# Editing a minibinder against a bacterial YCII-related domain protein

The binder covered one helical face of a bacterial YCII-related domain-containing protein, along with neighbouring strands, loops and the C-terminal tail. All structures and changes in binding were computed from modelled interfaces, not measured.

Target sequence: MKSIFIFILLLSVCLTYGQTKDTINLNPNYDQSLADKLGGDDYGMKSYFLVILKTGTNTTTDRELISQSFRGHLYNIDKLVREGKLIVVGPLGENTMNYRGIFILNNIKTIEEAKELLLSDPAIKNSFLDYDVISWYGSAALPEYLPYSDKIWKLKP

Starting binder, 88 residues: MSKKEKAKEALEDLKDVYYKLKAEGGDSKDDELKEELKDAFYYLDGKLVLAGISPSKAMAKLKSFLKQEDYLSDEIEEILEEIAEAIE

Co-folded model of the target and the binder:
Amino acid sequence: MKSIFIFILLLSVCLTYGQTKDTINLNPNYDQSLADKLGGDDYGMKSYFLVILKTGTNTTTDRELISQSFRGHLYNIDKLVREGKLIVVGPLGENTMNYRGIFILNNIKTIEEAKELLLSDPAIKNSFLDYDVISWYGSAALPEYLPYSDKIWKLKP
Amino acid sequence: MSKKEKAKEALEDLKDVYYKLKAEGGDSKDDELKEELKDAFYYLDGKLVLAGISPSKAMAKLKSFLKQEDYLSDEIEEILEEIAEAIE
Repeated sequence: MKSIFIFILLLSVCLTYGQTKDTINLNPNYDQSLADKLGGDDYGMKSYFLVILKTGTNTTTDRELISQSFRGHLYNIDKLVREGKLIVVGPLGENTMNYRGIFILNNIKTIEEAKELLLSDPAIKNSFLDYDVISWYGSAALPEYLPYSDKIWKLKP
Repeated sequence: MSKKEKAKEALEDLKDVYYKLKAEGGDSKDDELKEELKDAFYYLDGKLVLAGISPSKAMAKLKSFLKQEDYLSDEIEEILEEIAEAIE
């Protein structure tokens, strides 16, 4: 009788402790299947790479090199978007810091991989553009805007 | 020549090709002139970057018209003026 009562009491404490911890931290809207699909951590967040494109150091006057480099730059952007590696891209407005545009890179594991990916861009390879790259901690749901962004343009970007 | 003057020259080169194509009624049979316009666009884009000039919206609109091969739109002339003002 006493041993059964102690065992039942210990089980109750364990269940209460586990339930209290889980209940306090639970989001009632949590969707585990979606979080797992998007690669979110327990906070619904993941690491990306932010790239800030800058004016490069190449001062050549070679028209063909400049034209082909920027043609290849725009092609490379389209390619990385199609591959799901580039999820945010756009030019920056006028500024005094020589900042030209931003990328947010998705599913790139290391800064070395990010730099290697960026060197495939002829404007970067030829030093017409330079860059800074830094890790960025953001919502794992960030790429979910892309289907909506594709529904809102009349003229192809 | 300054970077700003080089960007202005690139814009004038693009305008020359655009008005030539427009005068031909935007005829799709002149593939060489259309490729020259695209090349002039990529060159201008590069010169604006090198000059630190960022008419981002106007350049995106111009790129879209080139992709659509819509050379007769009156909006293009307004876009070109907007780029010219950004270079000034």

The binder's second helix lay along the target from Arg63 to Leu74, with binder Asp13 and Asp39 both pairing with Arg63. Its next loop met target Leu92 to Glu94, and its third helix reached the tail. Each trial was compared with the baseline, the best design up to that point. Throughout, edited residues are the binder's and the residues they contact are the target's.

## The second helix and adjoining loop

Trial 1 combined Gly46→Asn, where glycine grazed Ile66 and Phe70, with Gly52→Ser, where the backbone hydrogen-bonded to Arg100. Predicted affinity was far lower. No reliable pose emerged; either site may have lacked room for a side chain.

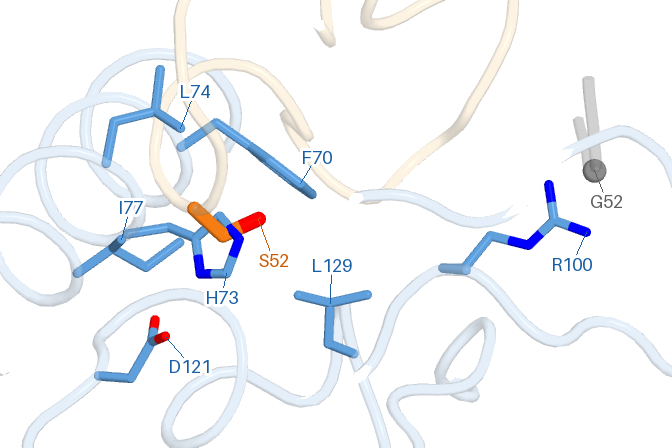
Gly52→Ser overlaid on the baseline pose near target Phe70 and Arg100, with the old residue gray, the new orange and the target blue. In every panel, a dashed line is a polar contact in that particular model; only those that persist from model to model count as bonds in the text.

Trial 2 made Val49→Arg and Ser64→Asp. The valine had rested against Phe70 and Arg100 and bonded through its backbone to Thr55, while the serine bonded to the Lys156 backbone. The predicted loss was large. Arg49 lay against Phe70 and His73, and neither position kept its hydrogen bond, suggesting that the charged replacements fitted poorly.

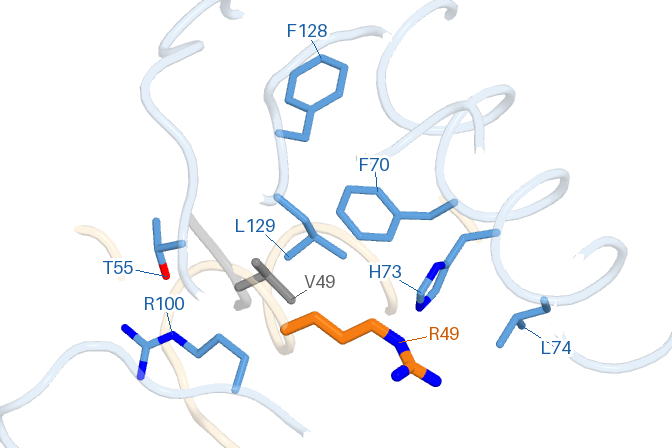
Val49→Arg among target Thr55, Phe70, His73 and Arg100.

Trial 3 introduced Ile53→Asp and Lys63→Val. The isoleucine had lightly touched Glu94 and Arg100, and the lysine Leu74 and Pro157. The variant was predicted to bind more weakly. Asp53 sat near Glu94, probably repelling it, and binder Ser54 lost its bond to the Leu92 backbone.

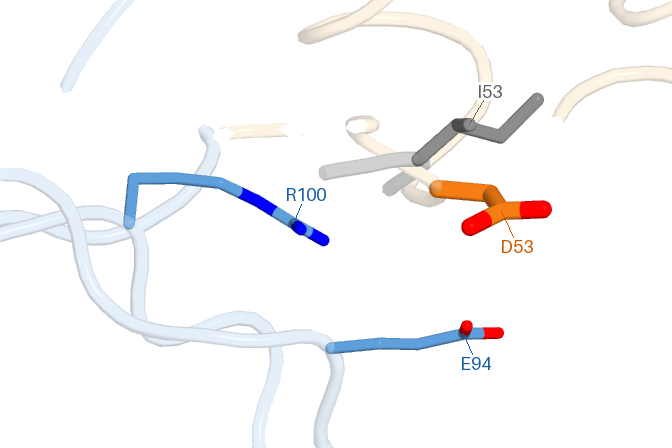
Ile53→Asp beside target Glu94 and Arg100.

## The helical face and its flanks

Trial 4 paired Lys6→Tyr with Glu35→Phe, replacing residues that only brushed Thr61 and Arg71, respectively. Predicted binding was much weaker. The binder could not be placed reliably, which such slight original contacts did not explain.

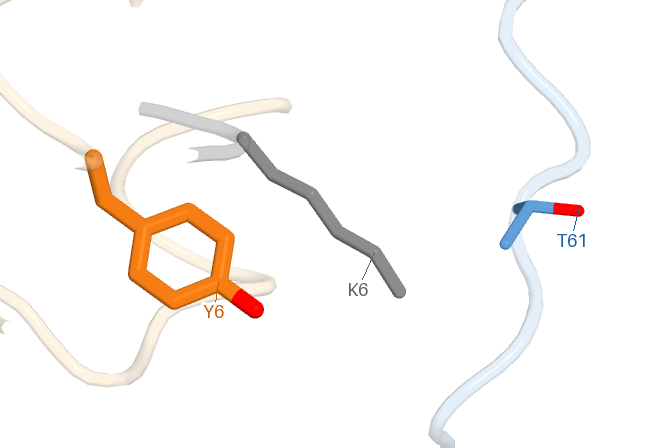
Lys6→Tyr overlaid on the baseline pose beside target Thr61.

Trial 5 made Asp39→Glu and Ser56→Thr. The aspartate had engaged Arg63 and Ser67, while the serine touched Pro91 and bonded to the Leu92 backbone. Predicted affinity was essentially unchanged. Thr56 lost that bond, but Glu39 kept the salt bridge, so charge may have mattered more than length at position 39.

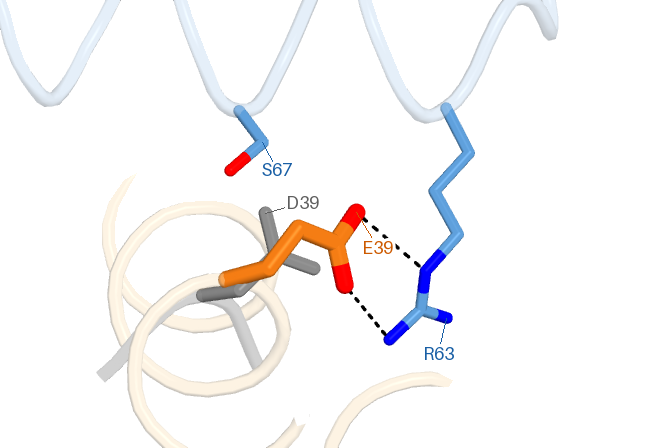
Asp39→Glu with target Arg63 and Ser67.

In trial 6, Ser54→His and Ser56→Met replaced both serines bonded to the Leu92 backbone; Ser54 had also contacted Gly93 and Glu94. A predicted loss followed. Both new residues leaned on Pro91, and His54 kept its Leu92 bond but left Gly93 and Glu94. The added bulk may have shifted the loop.

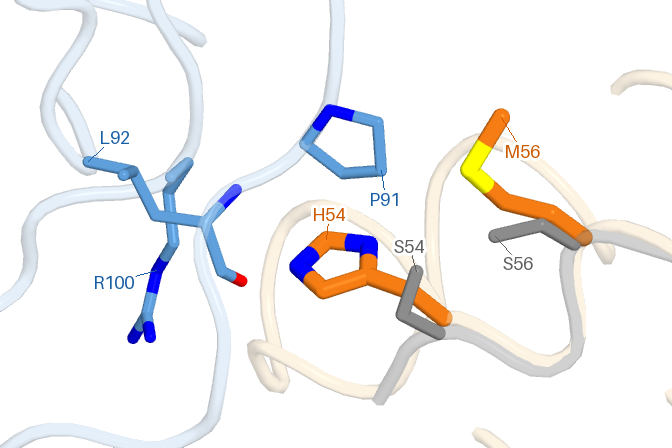
Ser54→His and Ser56→Met near target Pro91, Leu92 and Arg100, with the old binder overlaid on the new pose.

Trial 7 joined Tyr43→Gln, removing a ring that lay against Arg63 and Ile66, to Gly52→Asp at the Arg100 contact. Predicted affinity fell sharply. No dependable pose was found, and either lost aromatic packing or a crowded loop could have been responsible.

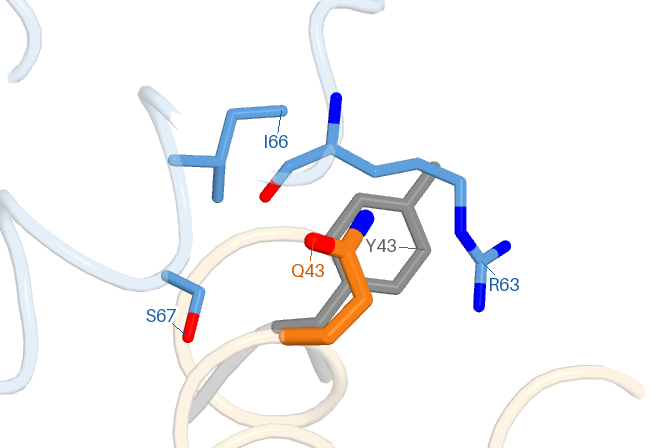
Tyr43→Gln with target Arg63, Ile66 and Ser67.

Trial 8 combined Lys6→Tyr, near Thr61, with Gly52→Lys, beside Arg100. The variant was predicted to bind far more weakly. Its placement was uncertain. Lysine might have repelled Arg100, although the tyrosine had also accompanied the loss in trial 4.

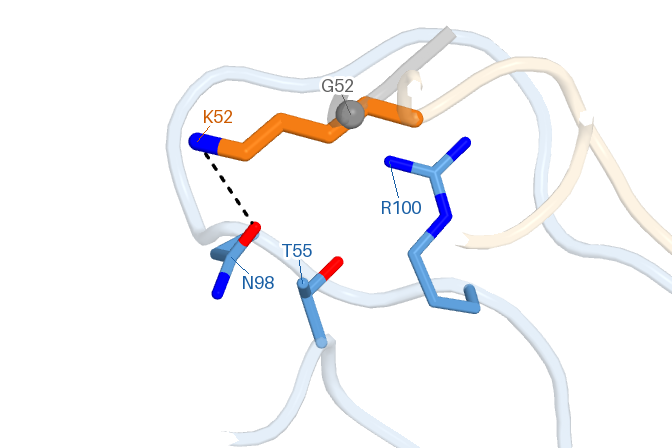
Gly52→Lys near target Thr55, Asn98 and Arg100.

Trial 9 made Gly46→Gln, facing Ile66 and Phe70, and Ser56→Met, at the contact with Pro91 and Leu92. The result was a large predicted loss, without a trustworthy pose. Both amides tried at position 46 may have obstructed the close approach of the helices, though neither was tested alone.

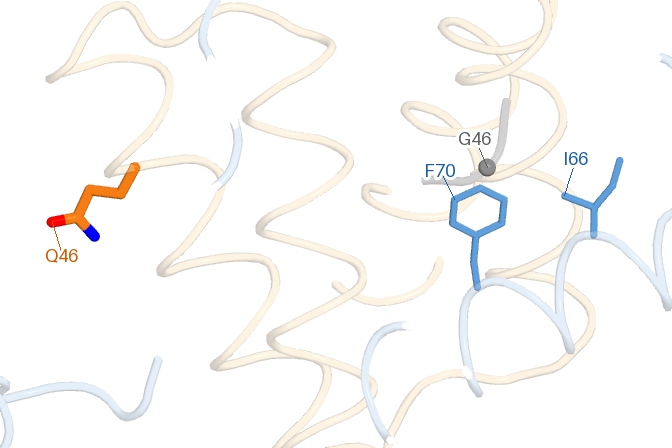
Gly46→Gln overlaid on the baseline pose against target Ile66 and Phe70.

Trial 10 introduced Leu50→Arg, where leucine rested on Phe128, and Ser56→Phe, where serine met Pro91 and Leu92. Predicted affinity was much lower. With no credible complex to inspect, a misplaced charge and excess bulk both remained possible causes.

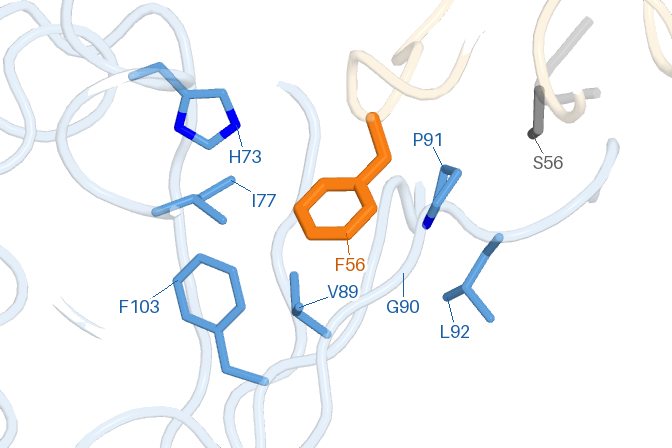
Ser56→Phe overlaid on the baseline pose near target His73, Pro91 and Leu92.

Trial 11 combined Leu50→Gln, at the same Phe128 contact, with Phe65→His, where phenylalanine had no stable target partner. The variant was predicted to bind far more tightly, and both edits entered the baseline. Gln50 hydrogen-bonded to the backbones of Asn58 and Thr60 and lay against Thr59, whereas His65 only grazed Leu155. Binder Asp45 also gained packing with Phe70, and Val49 with Thr55. A neutral amide can both donate and accept hydrogen bonds, which plausibly suited this target loop, but the two edits were never separated.

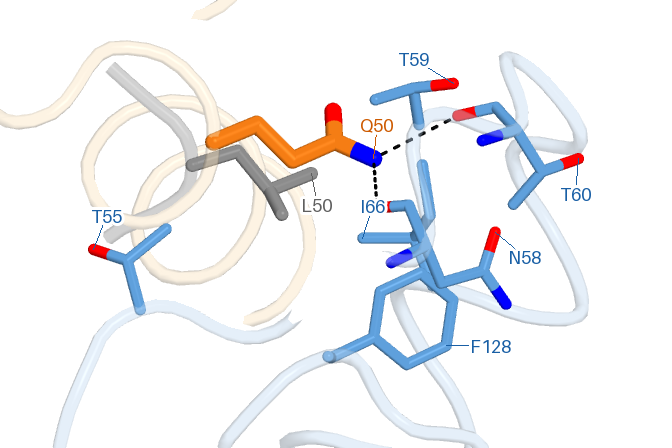
Leu50→Gln with target Asn58, Thr59, Thr60 and Phe128.

## The hydrophobic patch and the tail

Trial 12 made Asp45→Met and Gln68→Ser, whose original side chains lay against Phe70 and Lys156, respectively. There was a predicted gain, and both were carried forward. Met45 covered Phe70 and Leu74, a nonpolar surface probably better matched by methionine than by a carboxylate. Ser68 made only faint contact, but binder Ser64 and His65 settled against Leu155, and Lys67 against Lys156, so either edit could have contributed.

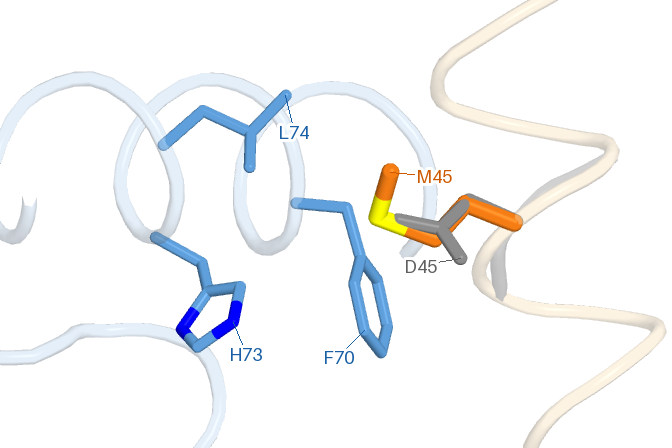
Asp45→Met beside target Phe70, His73 and Leu74.

Trial 13 paired Met45→Asn, on that patch, with Lys67→Glu. The lysine had formed a salt bridge with Asp78, touched Lys156 and bonded to the Pro157 backbone. Predicted affinity was lower. Asn45 retained Phe70 but lost Leu74, and Glu67 brought negative charge close to Asp78. Reduced packing and repulsion were both plausible causes.

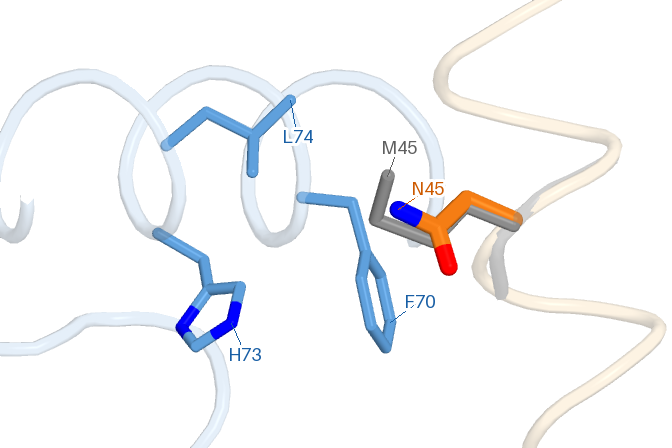
Met45→Asn beside target Phe70, His73 and Leu74.

Trial 14 combined Ser56→Phe, at Pro91, with Lys67→Leu, at Asp78 and the tail. Predicted binding stayed about level. Phe56 spread across Pro91, Leu92 and Gly93, perhaps compensating for Leu67, which made no lasting contact. Tolerance of the ring here pointed toward Arg50 as the difficulty in trial 10, although the baselines differed.

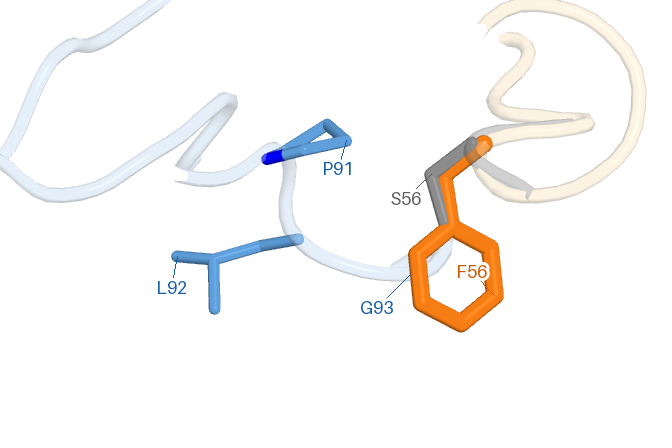
Ser56→Phe against target Pro91, Leu92 and Gly93.

## The target helix from Arg63 to Asp78

Trial 15 made Asp39→Lys and Tyr43→Phe. Both old residues had engaged Arg63, with the aspartate also bonding to Ser67 and the tyrosine touching Ile66. The predicted loss was large, and no reliable pose remained. Reversing the charge beside Arg63 seemed the likelier cause, though the missing tyrosine hydroxyl may have mattered too.

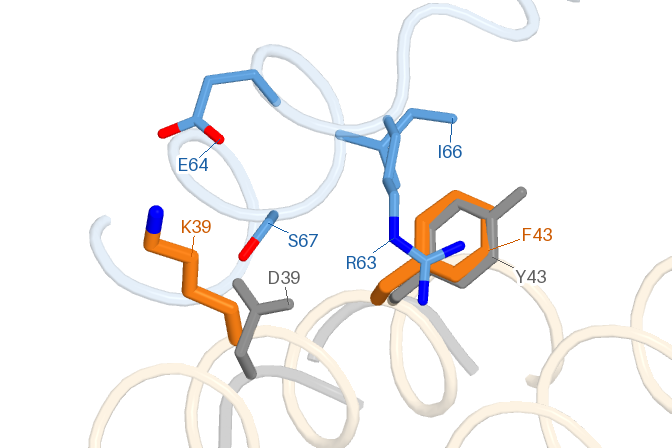
Asp39→Lys and Tyr43→Phe near target Arg63, Ile66 and Ser67.

Trial 16 joined Tyr43→Arg, at Arg63 and Ile66, to Ile53→Val, at the light contact with Glu94 and Arg100. The variant was predicted to bind much more weakly. Its position was unresolved; exchanging a ring for a positive charge beside Arg63 may have been unfavorable.

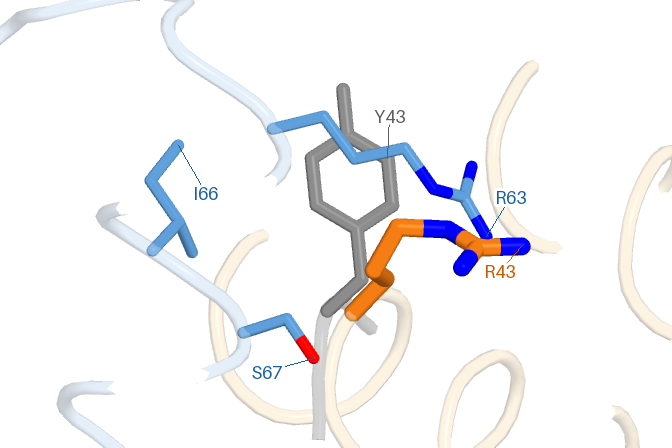
Tyr43→Arg overlaid on the baseline pose near target Arg63, Ile66 and Ser67.

Trial 17 introduced Ser64→Arg, where serine contacted Leu155 and Lys156, and Lys67→Val, where lysine engaged Asp78, Lys156 and Pro157. Predicted affinity scarcely moved, and the baseline was retained. Val67 kept only Lys156, while Arg64 bonded to the Leu155 backbone and lay along Leu155 and Pro157, possibly offsetting the lost salt bridge.

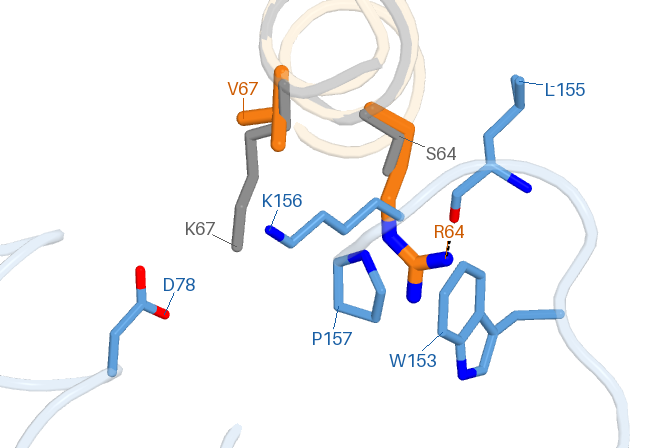
Ser64→Arg and Lys67→Val with target Asp78, Leu155, Lys156 and Pro157.

## The interface as a whole

The best design came from trial 12. It carried Asp45→Met, Leu50→Gln, Phe65→His and Gln68→Ser, had a confidently modelled interface, and was predicted to bind far more tightly than the start.

Final binder: MSKKEKAKEALEDLKDVYYKLKAEGGDSKDDELKEELKDAFYYLMGKLVQAGISPSKAMAKLKSHLKSEDYLSDEIEEILEEIAEAIE

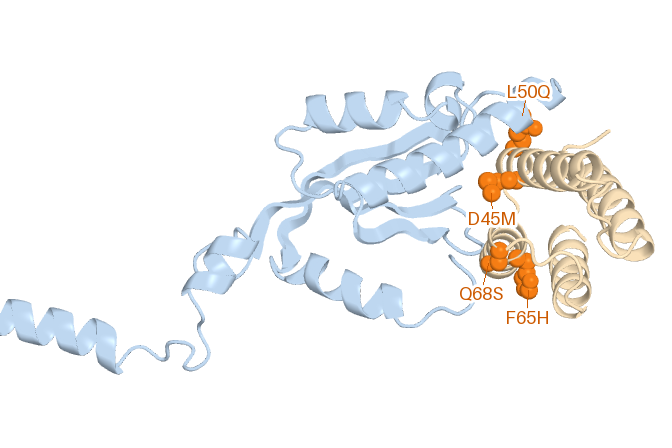
The final complex, with the target pale blue, the binder pale orange and side chains changed from the start as orange spheres.

The predictions favored a binder anchored by its second helix: acids at 13 and 39 for target Arg63, tyrosines at 42 and 43 along the target helix, and nonpolar Met45 and Val49 around target Phe70. They also favored glutamine at 50 for the backbone of target Asn58 and Thr60, and a small polar residue at 54. Binder positions 56, 64 and 67 accepted some substitutions, apparently when other contacts compensated.

Because edits came in pairs, the cautions remained inferences. The predictions argued against replacing binder Gly46 or Gly52, putting arginine at 49 or 50, and placing like charges beside target Arg63, Asp78 or Glu94.